A tryptophan sits beside a proline in a loop of the target, a DUF427 domain-containing protein, and both helices of a 63-residue minibinder lie against it. All structures and changes in binding described here come from computational prediction, with nothing measured at the bench.

Target sequence: MATAQWNGKIIASSDDTVVVEGNHYFPLDSVDPAVLTTTEHTSFCPWKGTANYYSLQVNGAENANAAWYYAEPKEAAAQIKGRVAFWKGVEITP

Starting binder: NADPDETPEEKRLREGHNRIAAILLAEMERRVARLRAQGDERGARRARRRFVRAMTALPYATP

The two are predicted to dock like this:
Amino acid sequence: MATAQWNGKIIASSDDTVVVEGNHYFPLDSVDPAVLTTTEHTSFCPWKGTANYYSLQVNGAENANAAWYYAEPKEAAAQIKGRVAFWKGVEITP
Amino acid sequence: NADPDETPEEKRLREGHNRIAAILLAEMERRVARLRAQGDERGARRARRRFVRAMTALPYATP
Repeated sequence: MATAQWNGKIIASSDDTVVVEGNHYFPLDSVDPAVLTTTEHTSFCPWKGTANYYSLQVNGAENANAAWYYAEPKEAAAQIKGRVAFWKGVEITP
Repeated sequence: NADPDETPEEKRLREGHNRIAAILLAEMERRVARLRAQGDERGARRARRRFVRAMTALPYATP
């Protein structure tokens, strides 16, 4: 069971994460939908493709672009399609 | 677009990781193409899985 926590709240919890490059990729349905807001930020990884981002809204605070996902990953990263990973101070407990 | 909050050190790490990943990806794809040309589909799948496993084990990757 992996969990993600930020600003005093567990925002994701799953027995079904995929670990790639040291990041836990959570099923989208394991993430509390009330905490996610979409952003227009993107980034590019040569072997995973284009990442899209969410900001987190927890207990009245915002963590901008603190979550990412690959909607259309390249073939080598197919296993993480649509899953959500976290950075920027989000605490992951494996 | 780079994260506006990214530090110069974080940028250098991300760019370095991306250069190495691109090199390893190109090497893996060339090996896969060679194995497929020999009719060795099982070998090709194994080479791709090996690449994914190697990238999976890297710490401190950015998105």

That tryptophan is target W47, and its neighbour is P46. The site also includes the acidic E21 and E75, the small A76, and an aromatic group comprising Y53, W68, Y70 and W87. Each design makes one substitution in the incumbent, the best binder so far, and is compared with it.

## Design 1: N to H at position 18

Binder N18, in the first helix, rests against target P46. With histidine here, the modelled interface is essentially unchanged, and the starting binder remains the incumbent. H18 also lies against P46, although binder T56 loses its packing with target V20. Either side chain seems adequate to cover the proline ring.

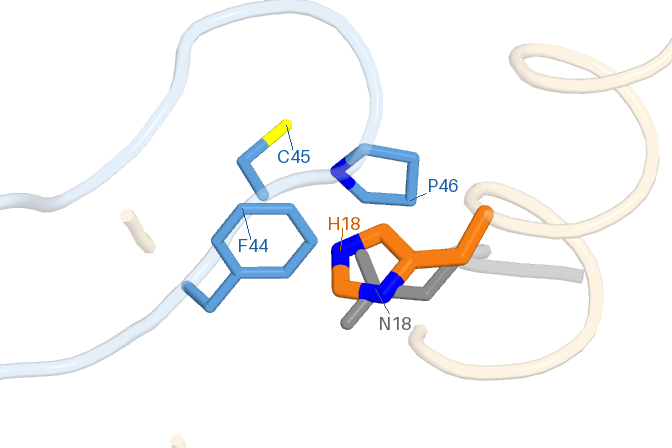
N to H at binder position 18, with the old side chain gray, the new one orange, and target F44, C45 and P46 blue. Dashes in these pictures mark polar contacts in a single prediction; only those that persist from model to model count as bonds in the text.

## Design 2: P to L at position 63

The binder's terminal P63 nestles among target Y53, W68 and W87, while its backbone hydrogen-bonds to target K48 and Y70. The modelled interface deteriorates with leucine, so proline stays. The variant cannot be placed reliably, leaving its contacts unknown. A compact ring may fit these aromatics better than a branched chain does.

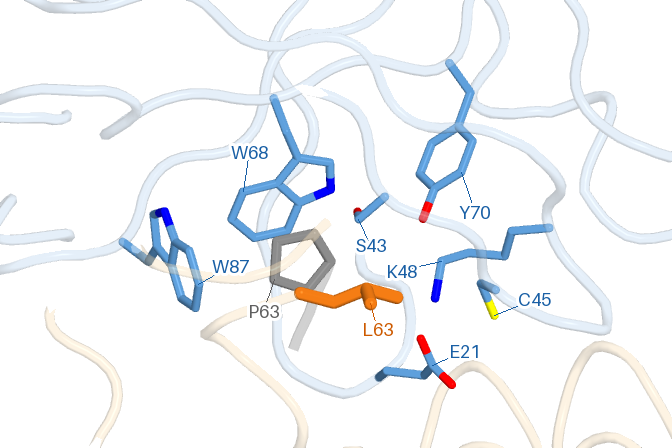
P to L at binder position 63, overlaid on the incumbent's pose, with target E21, S43, C45, K48, W68, Y70 and W87.

## Design 3: A to W at position 21

In the first helix, binder A21 only grazes target W47. When it becomes tryptophan, the modelled interface deteriorates, and the substitution is dropped. No dependable arrangement of the complex emerges. Plausibly, a space that accepts a methyl group has no room for an indole ring.

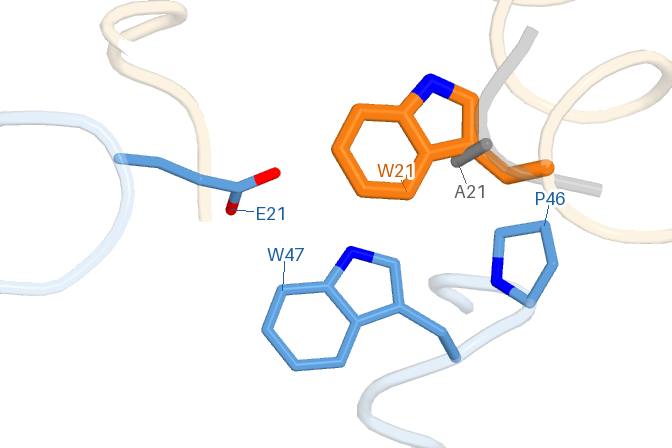
A to W at binder position 21, with target E21, P46 and W47.

## Design 4: F to L at position 51

Binder F51, in the second helix, lies against target W47 and A76. Leucine leaves the modelled interface about level, and the incumbent keeps F51. The smaller L51 makes no persistent contact with the target, so the contacts alone do not explain why the change is tolerated.

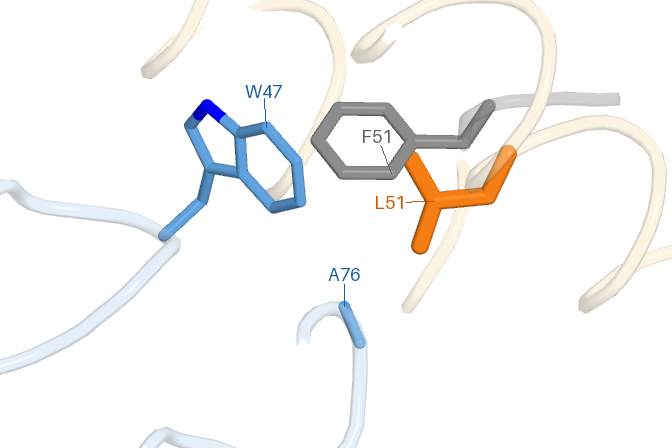
F to L at binder position 51, with target W47 and A76.

## Design 5: M to Y at position 55

Binder M55, also in the second helix, touches target W47 and shares a backbone hydrogen bond with target E21. The modelled interface deteriorates on changing to tyrosine, and methionine is retained. The variant's placement is uncertain, but a broad, rigid ring may crowd W47 where flexible methionine can adapt.

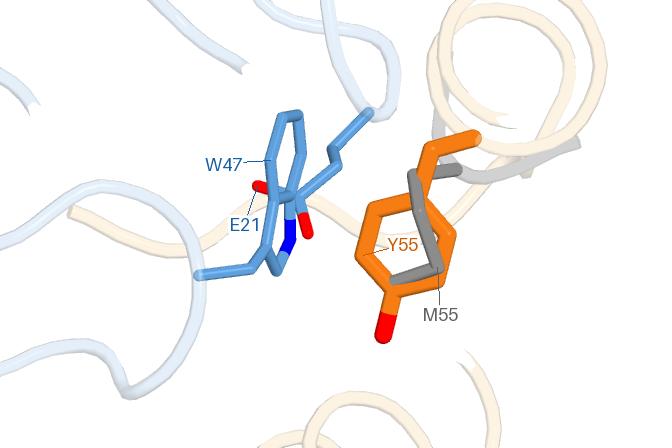
M to Y at binder position 55, with target E21 and W47.

## Design 6: P to S at position 63

Serine replaces binder P63, which packs with target Y53, W68 and W87 and hydrogen-bonds through its backbone to K48 and Y70. The modelled interface deteriorates, and the incumbent stands. There is no trustworthy pose to inspect. Since a small polar residue and a larger hydrophobic one both fall short, proline's ring and restricted backbone probably matter in themselves.

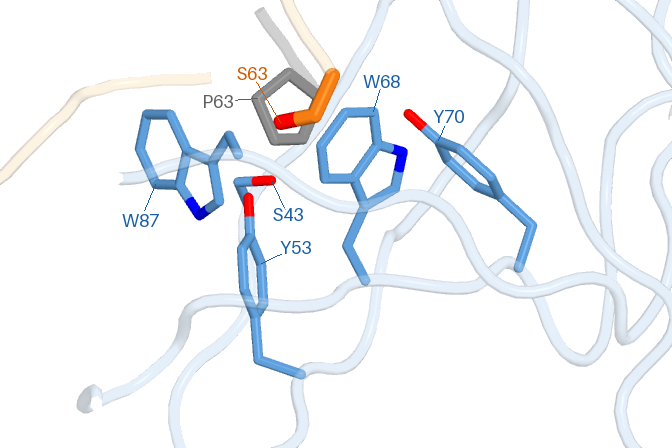
P to S at binder position 63, with target S43, Y53, W68, Y70 and W87.

## Design 7: A to E at position 2

Binder A2, in the opening loop, brushes target H41. The modelled interface holds steady with glutamate, which is not carried forward. E2 hydrogen-bonds to H41 through its backbone. Such a bond needs no acidic side chain, which may be why the added charge brings little.

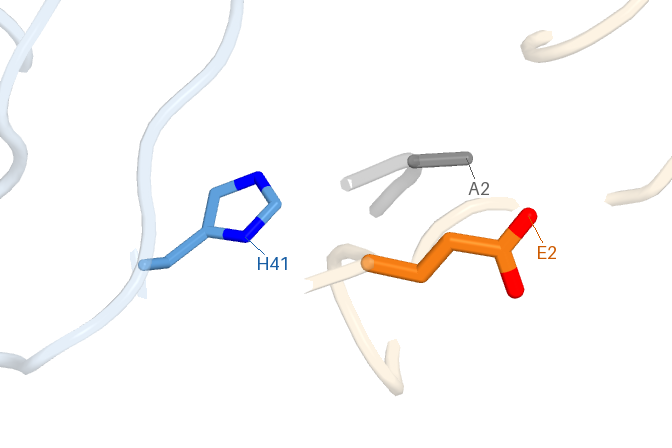
A to E at binder position 2, with target H41.

## Design 8: R to Y at position 48

From the second helix, binder R48 forms a salt bridge with target E75. With tyrosine, the modelled interface improves greatly, and this design becomes the incumbent. Y48 packs against target A76 and hydrogen-bonds to its backbone. Surface salt bridges compete with water and often contribute little, so covering a nonpolar patch may be worth more here than pairing charges.

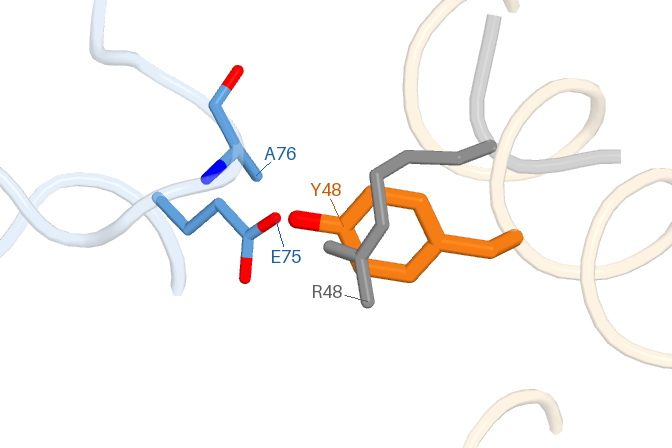
R to Y at binder position 48, with target E75 and A76.

## Design 9: H to M at position 17

Binder H17, in the first helix, both leans on target E21 and hydrogen-bonds to it. The modelled interface deteriorates sharply with methionine, so histidine stays. M17 finds no lasting partner, and new packing elsewhere (binder P4, Y48 and T62 against target H41, E75 and W87, respectively) does not compensate. A likely cause is that methionine's side chain cannot donate a hydrogen bond to the carboxylate.

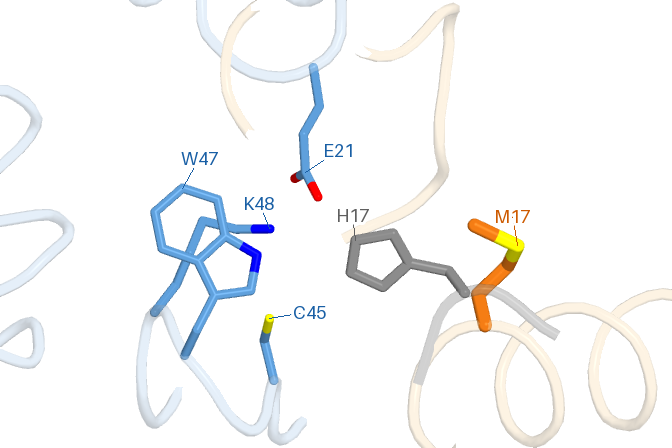
H to M at binder position 17, with target E21, C45, W47 and K48.

## Design 10: F to L at position 51

In the incumbent carrying Y48, binder F51 rests on target W47. Leucine makes the modelled interface deteriorate, and F51 is kept. L51 has no stable target contact. Binder N1 and P63 also lose backbone hydrogen bonds to target H41 and K48, respectively, and binder A21 leaves target P46. The same substitution is neutral in the starting binder, so the ring's value appears to depend on its surroundings.

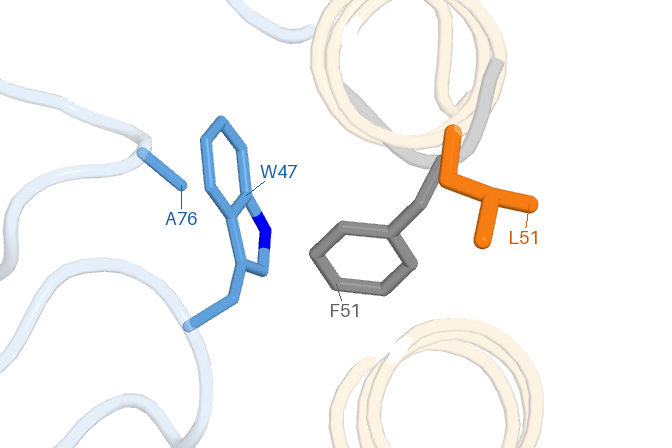
F to L at binder position 51, shown beside target W47 and A76.

## Design 11: M to S at position 55

Binder M55 sits against target W47 in the incumbent. After substitution with serine, the modelled interface is much the same, and methionine remains. S55 still reaches W47. Taken with the tyrosine result, this suggests that the position tolerates a smaller side chain more readily than a bulkier one.

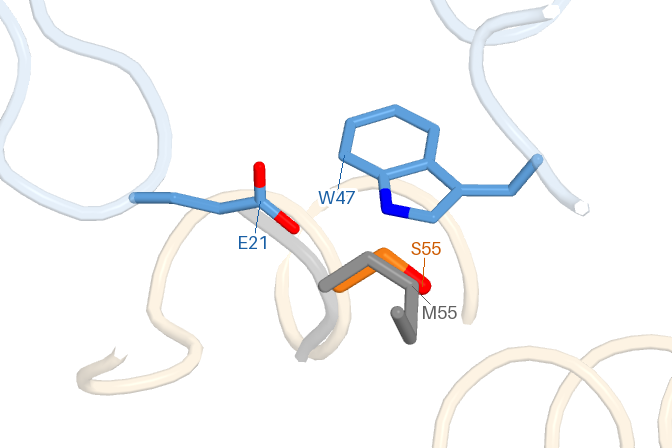
M to S at binder position 55, with target E21 and W47.

## Design 12: E to M at position 10

Binder E10, early in the first helix, makes a salt bridge with target K88. Methionine produces no appreciable change in the modelled interface and is not adopted. M10 packs against target W87 instead, apparently exchanging a charge pair for a nonpolar contact of similar worth.

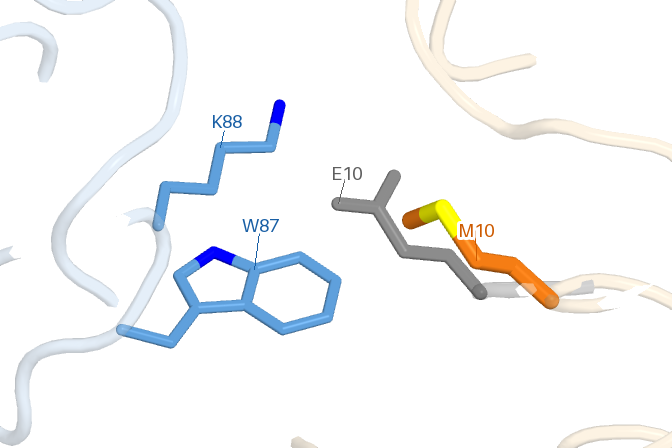
E to M at binder position 10, with target W87 and K88.

## Design 13: P to L at position 63

With Y48 in the binder, P63 still meets target Y53, W68 and W87, and its backbone still bonds to K48 and Y70. On substitution with leucine, the modelled interface deteriorates severely, and proline is retained. The prediction settles on no reliable pose. The gain at position 48 evidently does not relieve the need for proline's shape in the tail.

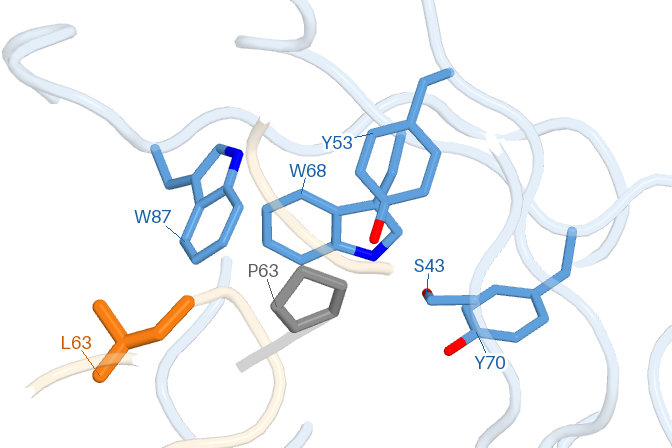
P to L at binder position 63, overlaid on the incumbent's pose, with target S43, Y53, W68, Y70 and W87.

## Design 14: H to Q at position 17

Glutamine replaces binder H17, the packing and hydrogen-bonding partner of target E21. The modelled interface deteriorates greatly, leaving the incumbent in place. Q17 scarcely reaches E21. Binder N1 and D3 lose target H41, and binder E10 loses target K88, while binder L25, R36 and T56 gain contacts with target W47, E75 and V19, respectively. Glutamine can donate hydrogen bonds yet fares poorly like methionine, so histidine's ring geometry probably matters as well as its polarity.

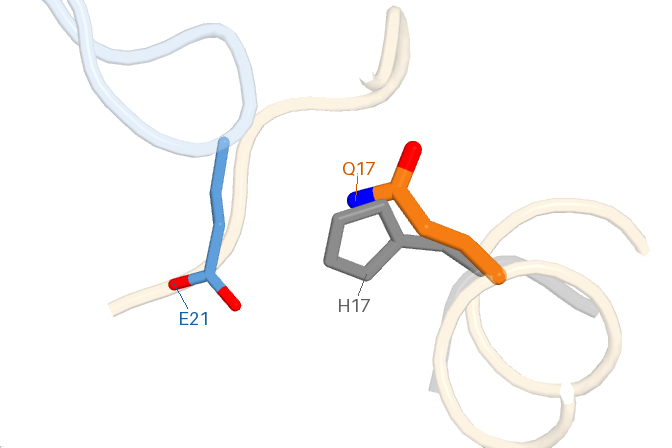
H to Q at binder position 17, with the old binder overlaid on the new pose and target E21 drawn.

## Design 15: T to S at position 56

Binder T56, in the second helix, touches target V20 and forms a backbone-to-backbone hydrogen bond with target E21. The modelled interface improves with serine, giving a new incumbent. S56 hydrogen-bonds to the E21 backbone, and the binder shifts. Binder A2 and D3 now meet target W87, and binder L25 meets target W47. The links from binder N1 and D3 to target H41, and from binder E10 to target K88, disappear. Removing threonine's methyl group may let the binder settle more favorably, though no single contact can be credited.

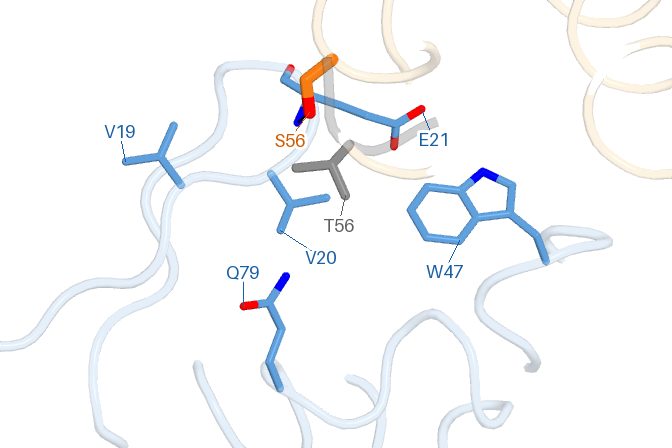
T to S at binder position 56, with target V19, V20, E21, W47 and Q79.

## Design 16: L to H at position 25

Binder L25, in the first helix, now lies across target P46 and W47. With histidine the modelled interface improves, and H25 joins Y48 and S56 in the incumbent. H25 packs against W47, binder N18 picks up P46, and binder E41 no longer sits near the like-charged target E75. A flat ring may suit the indole, and reduced repulsion could also help.

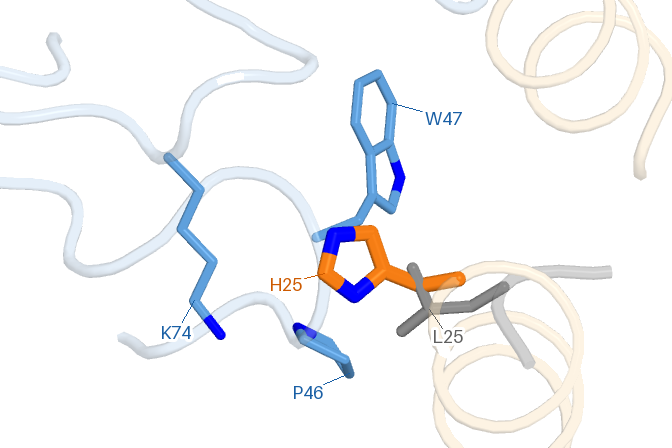
L to H at binder position 25, with target P46, W47 and K74.

## Design 17: Y to L at position 48

Binder Y48 now hydrogen-bonds to target E75 and packs against E75 and A76. The modelled interface improves when leucine takes its place, and the substitution is kept. L48 preserves the packing without the hydrogen bond, and binder V52 comes onto A76. Across arginine, tyrosine and leucine, nonpolar fit seems to count for more than a polar link to E75.

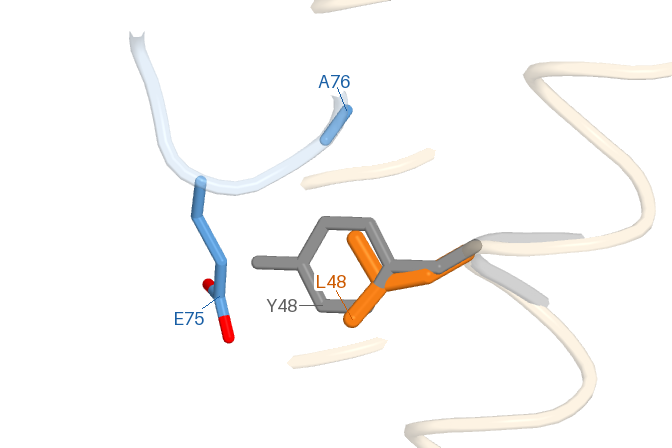
Y to L at binder position 48, with target E75 and A76.

## The resulting binder

Design 17 is the best overall, differing from the start by L to H at position 25, R to L at position 48 and T to S at position 56. Its modelled interface is greatly improved over the starting one and is predicted with confidence.

Final binder: NADPDETPEEKRLREGHNRIAAILHAEMERRVARLRAQGDERGARRALRRFVRAMSALPYATP

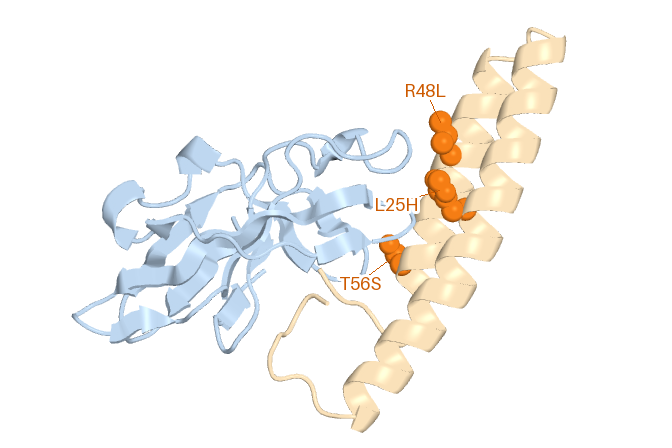
The whole final complex, with the target pale blue, the binder pale orange and the side chains that differ from the start as orange spheres.

## What this target wants

The predictions favor close packing around target P46 and W47. Binder N18 and A22 cover the proline, while H25, F51, V52 and M55 meet the tryptophan. Histidine is preferred to leucine at position 25, and phenylalanine is the safer choice at 51. Large aromatics are disfavored at 21 and 55, where alanine and either methionine or serine, respectively, suffice.

Beside target E75 and A76, the predictions favor nonpolar packing from binder position 48, with leucine the best residue tried. In the final model, binder R36 supplies a salt bridge to E75. Near target E21, a small hydroxyl side chain, serine, is preferred at binder position 56. Histidine is worth keeping at 17, since both replacements are very costly, although its contact with E21 is not among those seen in the final model.

At the tail, the predictions favor binder P63 against target W68 and W87, with its backbone bonded to Y70, and they disfavor leucine or serine there. The substitutions tried at binder positions 2, 10 and 18 make little difference, so a new contact alone is no reason to expect tighter binding.